The target is a DUF6883 domain-containing protein from Nitrospiraceae: MKRSNAARAIVDVRKLRDYCLSREHPRGQHKARVFQSALGWTAASAEEVRRRLLEVVQREEATFLGSDDCGKRYALDFSVHGPAGPVTVRSLWIVRRDEDFPRFASCYIL

The starting design is a helical minibinder of 64 residues: RTLREVLDEIMEKDEDYDPEEAEFFLDYLTNNGKGDDEEAENYGSQLLDEEEFEELKEEWRELQ

The predicted pose of the binder on its target:
């Protein structure tokens, strides 16, 4: 993933607030529980996490996961200091077929 | 049926189902994302409940 295109990355805060960090979402709750336990992240953290993801996508080397009709998929891992020591978060990104910039899809803890 | 179809059936029970995360998870299961069994287990445990994940693992073993 090219650094100049990463400057135009999109992180929809709702994917964090209403899904990855939401204890109310029937699917997202599995992630939210681990994020809270390991890092203290909650739905209220969504905007701060969004800002961190925008930094990460510009600074970290992406791992290409694959390509299909929807686009190209990448993983970007970054370290966060948690209460019990460093924790690695894997963020997942897509560059859609007709676009040239990454969109945040999801994240989880390694 | 395919592994993707099984995963879609499990996840489409969500009111706001989004197939993008299914694609990422399948990359790890099929090793396209350079994942291994431990990475797939870790990701799956943060995506699926225990019964859903066990169902998916059974289907995957039968497809091998």
């Amino acid at each position: 993933m090219k650094r100049s295109n990463a400057a135009r990355a999109i992180v929809d805060v709702r994917k964090l607030r209403d899904y990855c960090l939401s204890r109310e979402h029937p699917r997202g709750q599995h992630k939210a529980r681990v994020f809270q336990s390991a890092l203290g992240w909650t739905a209220a953290s969504a905007e701060e996490v969004r800002r961190r993801l925008l930094e990460v996508v510009q600074r970290e080397e992406a791992t290409f996961l694959g390509s299909d009709d929807c686009g190209k998929r990448y993983a970007l891992d970054f370290s966060v200091h948690g209460p019990a020591g460093p924790v690695t978060v894997r963020s997942l990104w897509i560059v859609r077929r007709d676009e040239d910039f990454p969109r945040f899809a999801s994240c989880y803890i390694l | 049926r395919t592994l993707r179809e099984v995963l879609d059936e499990i996840m489409e029970k969500d009111e706001d189902y989004d197939p993008e995360e299914a694609e990422f998870f399948l990359d790890y299961l099929t090793n396209n994302g350079k994942g291994d069994d431990e990475e797939a287990e870790n990701y799956g445990s943060q995506l699926l409940d225990e019964e859903e994940f066990e169902e998916l693992k059974e289907e995957w073993r039968e497809l091998q």

The site on the target combines basic side chains (Lys15, Arg27, Lys31, Arg73, Arg96) with strands bearing hydrophobic ones (Leu65, Leu92, Trp93, Tyr108). The binder meets the first group with acidic residues, and the second with Phe24 and Tyr43. Below, target residues are always identified as such; all others are the binder's.

All structures and binding effects here come from evaluating computed models, not from measurement. Each round modifies the incumbent, the best design so far.

## Round 1: E21D and L47Y

Together, E21D and L47Y are predicted to weaken binding greatly, so the starting design stays. Glu21 hydrogen-bonds to target Tyr19 and Ser106 and pairs with target Lys31, while Leu47 lies against target Arg27. The variant cannot be placed reliably; shorter reach at 21 or added bulk at 47 may be responsible.

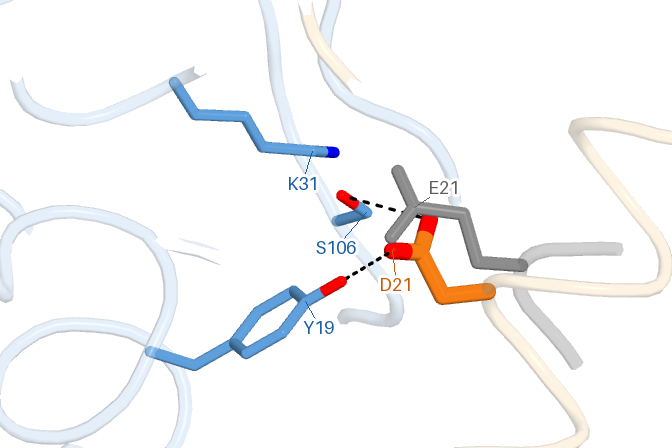
E21D, with the old side chain gray, the new one orange, and target Tyr19, Lys31 and Ser106 blue. These views use one predicted model apiece and draw its polar contacts as dashes; the discussion ignores those that don't recur across predictions.

## Round 2: Y28F and L56V

With Y28F and L56V, the modelled interaction gets stronger, and both are carried forward. Removing the hydroxyl of Tyr28 ends its hydrogen bond to target Arg90, and Glu39 loses its salt bridge to that arginine. Neither Phe28 nor either residue at 56 contacts the target consistently, so the contacts leave the gain unexplained.

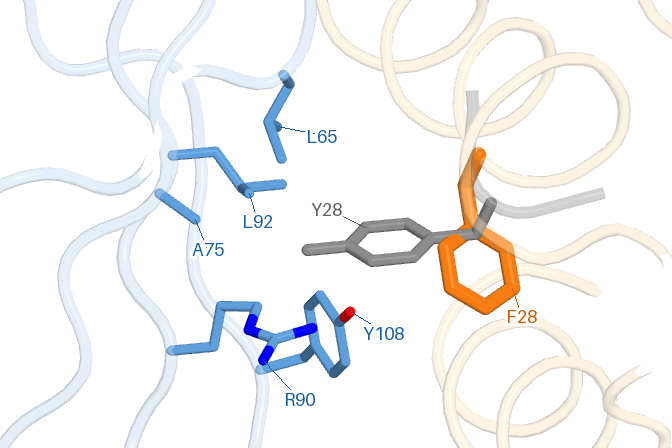
Y28F near target Leu65, Arg90, Leu92 and Tyr108.

## Round 3: G33A and D49S

The loop replacements G33A and D49S are predicted to strengthen binding, giving a new incumbent. Position 33 stays off the interface, and Ser49, like the aspartate, only grazes target Arg27 and His30. Alanine may restrain a flexible loop, but neither edit can be credited alone.

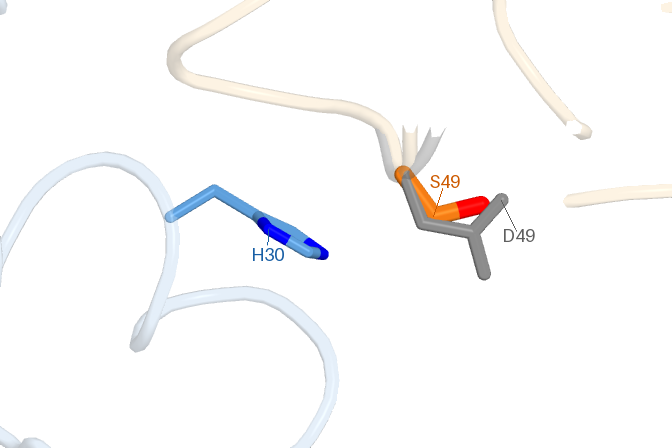
D49S beside target His30.

## Round 4: E15P and F53L

E15P with F53L weakens the modelled interaction, and the incumbent stands. Pro15 gains a contact with target Pro26, while position 53 in helix 4 stays clear of the target. Loop strain or poorer internal packing could outweigh the added contact.

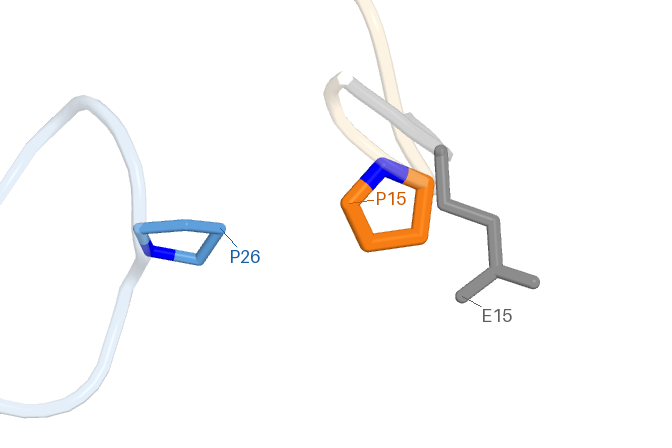
E15P beside target Pro26.

## Round 5: D16N and E23Q

Predicted binding weakens with D16N and E23Q, and neither is kept. Gln23 removes a like-charge pairing with target Asp68 and rests against target Arg73, which looks favorable. However, the hydrogen bond from Asp16 to target His25 gives way to a backbone one, perhaps at a greater cost.

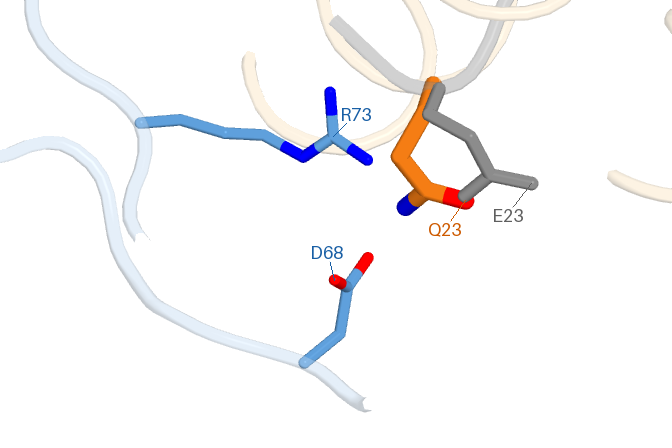
E23Q with target Asp68 and Arg73.

## Round 6: D36S and A40L

D36S and A40L are predicted to weaken binding and are dropped. Neither position engages the target before or after, suggesting an indirect effect. Tyr43 gains contact with target Leu92, but hydrogen bonds vanish from Asp16 to target His25 and from Asn42 to the backbone of target Ile109.

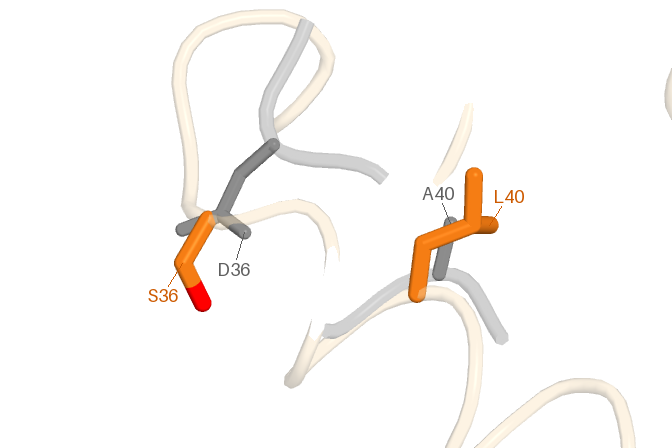
D36S and A40L, with no target residue near enough to draw.

## Round 7: M11L and F53L

The modelled interaction gets weaker with M11L and F53L, so the incumbent remains. In helix 1, leucine keeps methionine's contact with target Arg27, but Asp27 now approaches the like charge of target Asp68. Leu53 again makes no lasting target contact; a role for Phe53 in the fold is plausible but unproven.

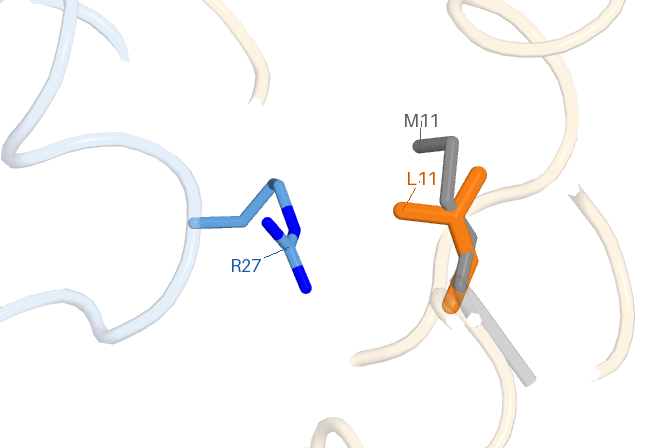
M11L against target Arg27.

## Round 8: D37E and E51D

D37E and E51D weaken predicted binding and are discarded. Both preserve charge and lie outside the interface, in helices 3 and 4. Asp16 loses its hydrogen bond to target His25, though the contacts do not reveal why.

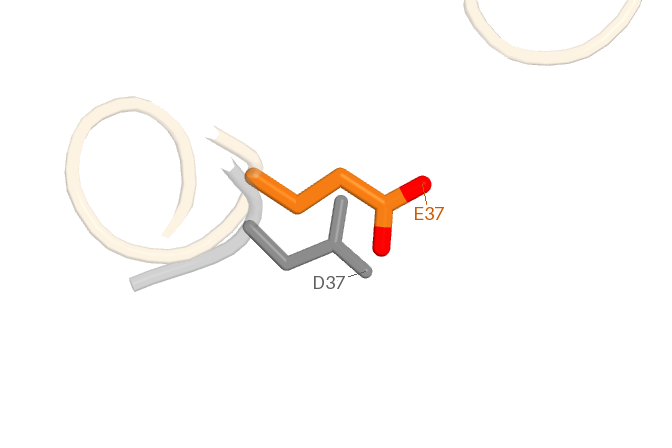
D37E, with no target residue within drawing range.

## Round 9: D14Y and Q46N

Combining D14Y and Q46N makes the modelled interaction much weaker, and both are rejected. Asp14 forms a salt bridge with target Arg27, which tyrosine cannot replace. Gln46 fits against target Lys31, Val34 and Tyr108 and hydrogen-bonds to the backbone of target Ile109. Asparagine may fall short, although no dependable placement is available to check.

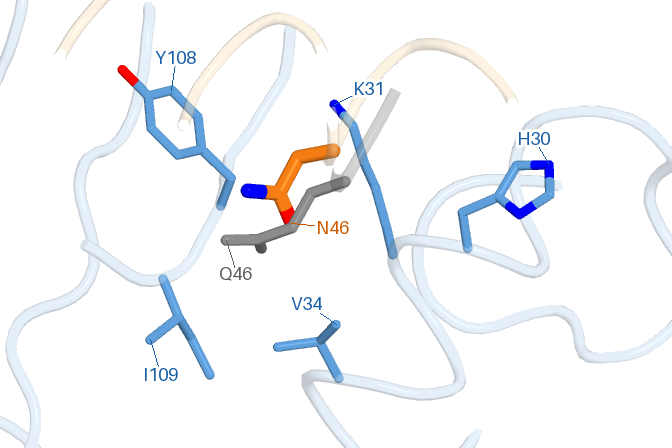
Q46N among target Lys31, Val34, Tyr108 and Ile109.

## Round 10: D16N and D36S

Paired anew, D16N and D36S are predicted to weaken binding, leaving the incumbent in place. Asp16 nestles against target His25 and hydrogen-bonds to it, whereas Asn16 hardly reaches it. Position 36 remains uninvolved. With round 5, this suggests that the histidine prefers a carboxylate partner.

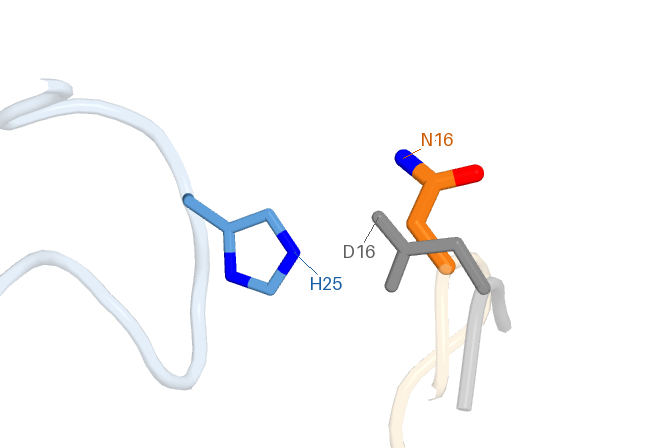
D16N beside target His25.

## Round 11: M11Q and L48Q

M11Q and L48Q sharply weaken predicted binding and are set aside. Met11 leans on target Arg27, and Leu48 brushes target Arg27 and His30. The variant's binding arrangement is uncertain, but making both side chains polar may loosen hydrophobic packing near that arginine.

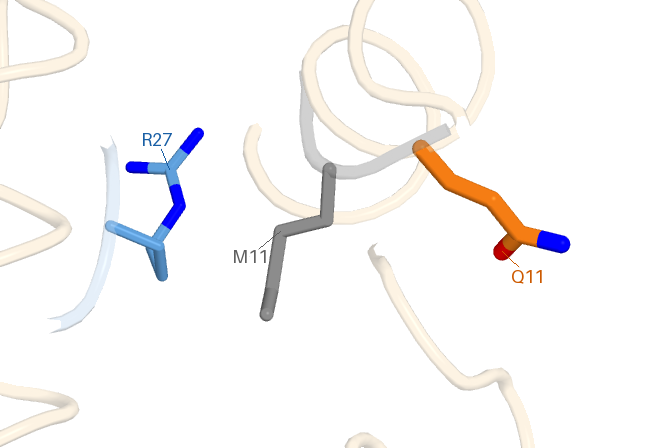
M11Q near target Arg27, with the variant overlaid on the incumbent's pose.

## Round 12: M11L and S49P

The modelled interaction gets far weaker with M11L and S49P, so neither advances. Leu11 still meets target Arg27, and Pro49 settles against target His30. Yet Leu47 loses its backbone hydrogen bond to target Arg27, and Asp16 rearranges around target His25. Proline's rigid backbone may distort the loop after helix 3.

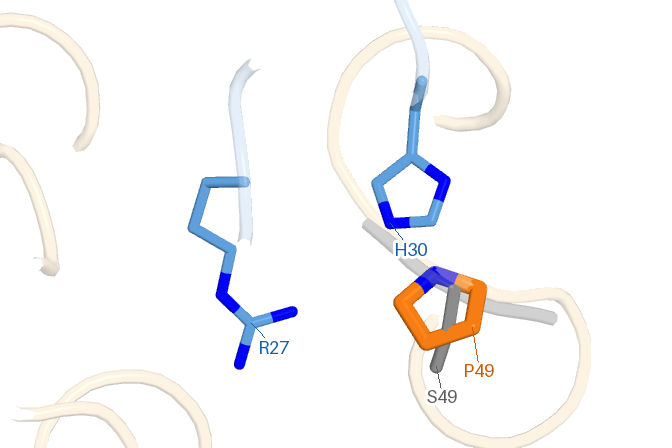
S49P with target Arg27 and His30.

## Round 13: E20K and E23L

E20K and E23L are predicted to weaken binding severely, and the incumbent holds. Glu20 bridges to target Lys15 and Arg96, so lysine would probably turn attraction into repulsion. Leu23 removes an acid near target Asp68, but without a trustworthy model of the complex its contribution is unclear.

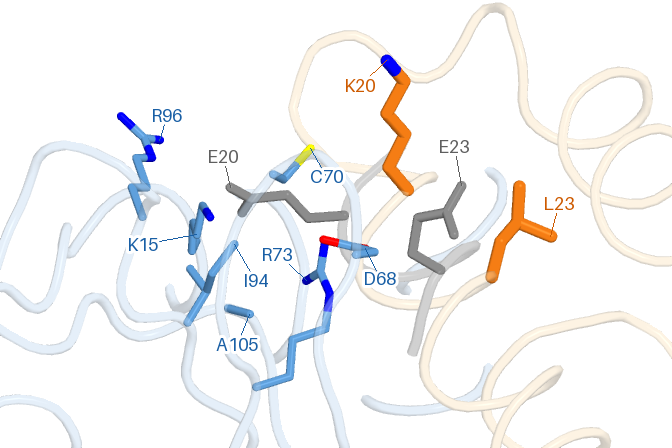
E20K and E23L near target Lys15, Asp68, Arg73 and Arg96.

## Round 14: E21D and E58K

With E21D and E58K, predicted binding weakens, and the pair is dropped. Asp21 retains glutamate's links to target Tyr19, Lys31 and Ser106, and position 58 stays off the interface. Asp16, however, loses its hold on target His25. Accommodating the shorter acid may shift the neighboring loop.

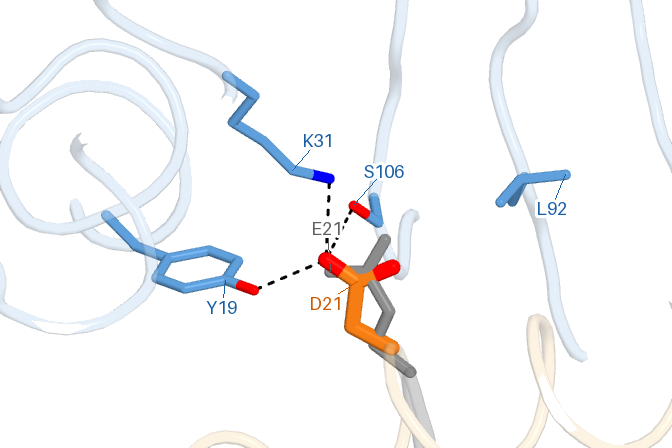
E21D among target Tyr19, Lys31, Leu92 and Ser106.

## Round 15: L47I and S49D

L47I and the reversion S49D greatly weaken the modelled interaction and are not retained. Ile47 keeps the backbone hydrogen bond to target Arg27 but loses leucine's packing, possibly because it branches nearer the backbone. Position 49 remains peripheral. Packing also disappears between Asp16 and target His25, and between Glu21 and target Ser106.

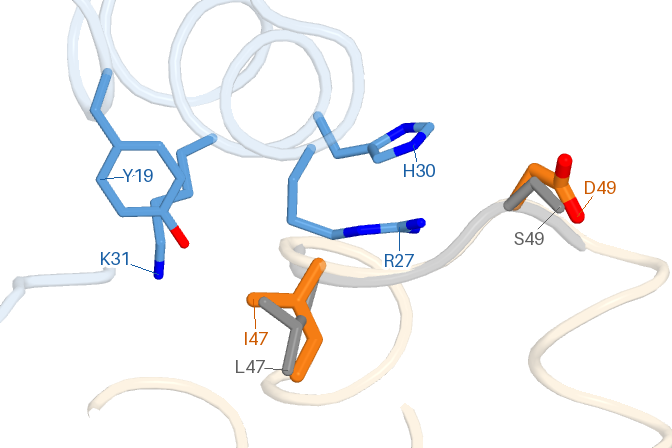
L47I and S49D near target Tyr19, Arg27, His30 and Lys31.

## Round 16: D27F and L48H

Binding is predicted to weaken markedly with D27F and L48H, so the incumbent stays. Asp27 only skims target Leu65, whereas Phe27 covers target Leu65, Gly66, Asp68 and Arg73. His48 is as marginal as the leucine. Meanwhile, Met11 and Asp14 lose their packing against target Arg27, suggesting that new contacts displace more useful ones.

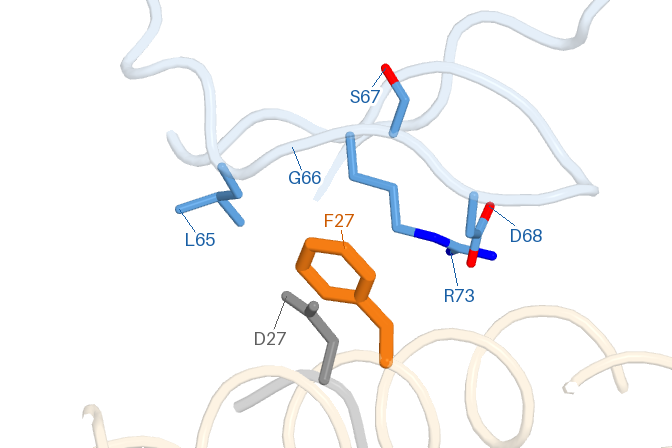
D27F with target Leu65, Gly66, Asp68 and Arg73.

## Round 17: M11L and S49D

M11L plus S49D makes the modelled interaction weaker, and both are left behind. Position 11 still rests on target Arg27, and position 49 still grazes target Arg27 and His30. These unchanged contacts offer no explanation.

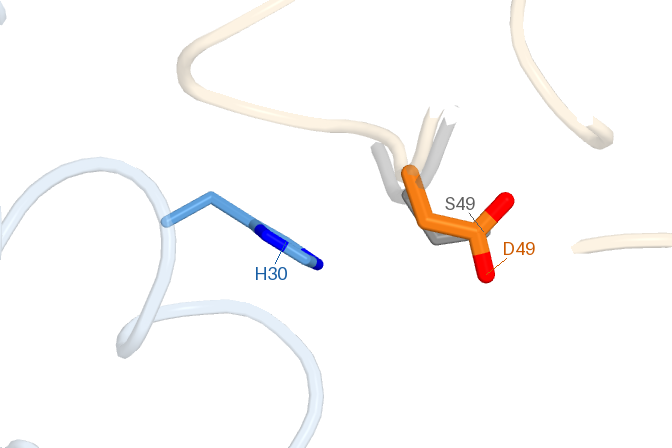
S49D beside target His30.

## Round 18: E23G and F24Q

E23G and F24Q are predicted to weaken binding greatly and are rejected. Phe24 sits among target Leu65, Arg73, Leu92, Trp93 and Ala105; Gln24 keeps only target Arg73 and Leu92. A polar amide probably suits this patch poorly, and glycine, while removing the charge near target Asp68, may destabilize helix 2.

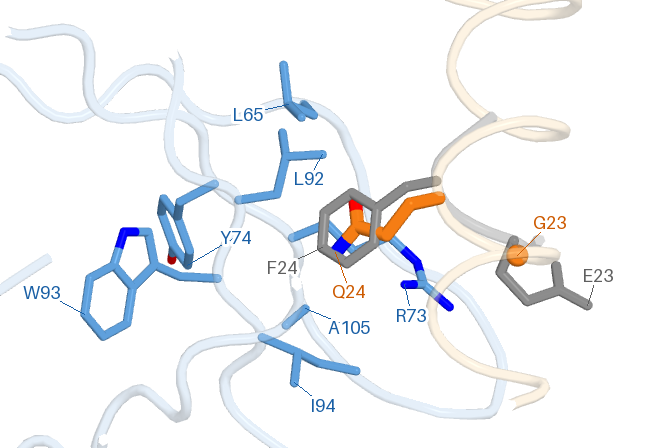
F24Q and E23G near target Leu65, Arg73, Leu92, Trp93 and Ala105.

## The resulting design

The best design comes from round 3 and carries Y28F, G33A, D49S and L56V. It is predicted to bind much more strongly than the start: RTLREVLDEIMEKDEDYDPEEAEFFLDFLTNNAKGDDEEAENYGSQLLSEEEFEEVKEEWRELQ

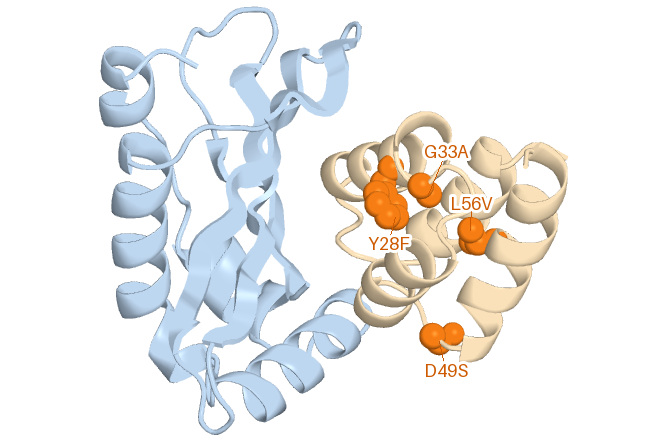
The final complex, with the target pale blue, the binder pale orange and the changed side chains as orange spheres.

The retained replacements lie at the margin of the interface or beyond it, and the central contacts survive. Because edits come in pairs, preferences at single positions remain inferences.

The predictions favor acids facing the target's basic and polar groups: Asp14 and Glu52 at target Arg27, Asp16 at target His25, Glu20 at target Lys15 and Arg96, and Glu21 at target Tyr19, Lys31 and Ser106. They also favor aromatic Phe24 on the hydrophobic strands, nonpolar Met11 and Leu47 against target Arg27, and the long amide of Gln46 reaching the backbone of target Ile109. They argue against neutralizing or reversing the paired acids, making the packing residues polar, placing proline in loops beside the site, and adding contacts at the expense of those with target His25 and Arg27.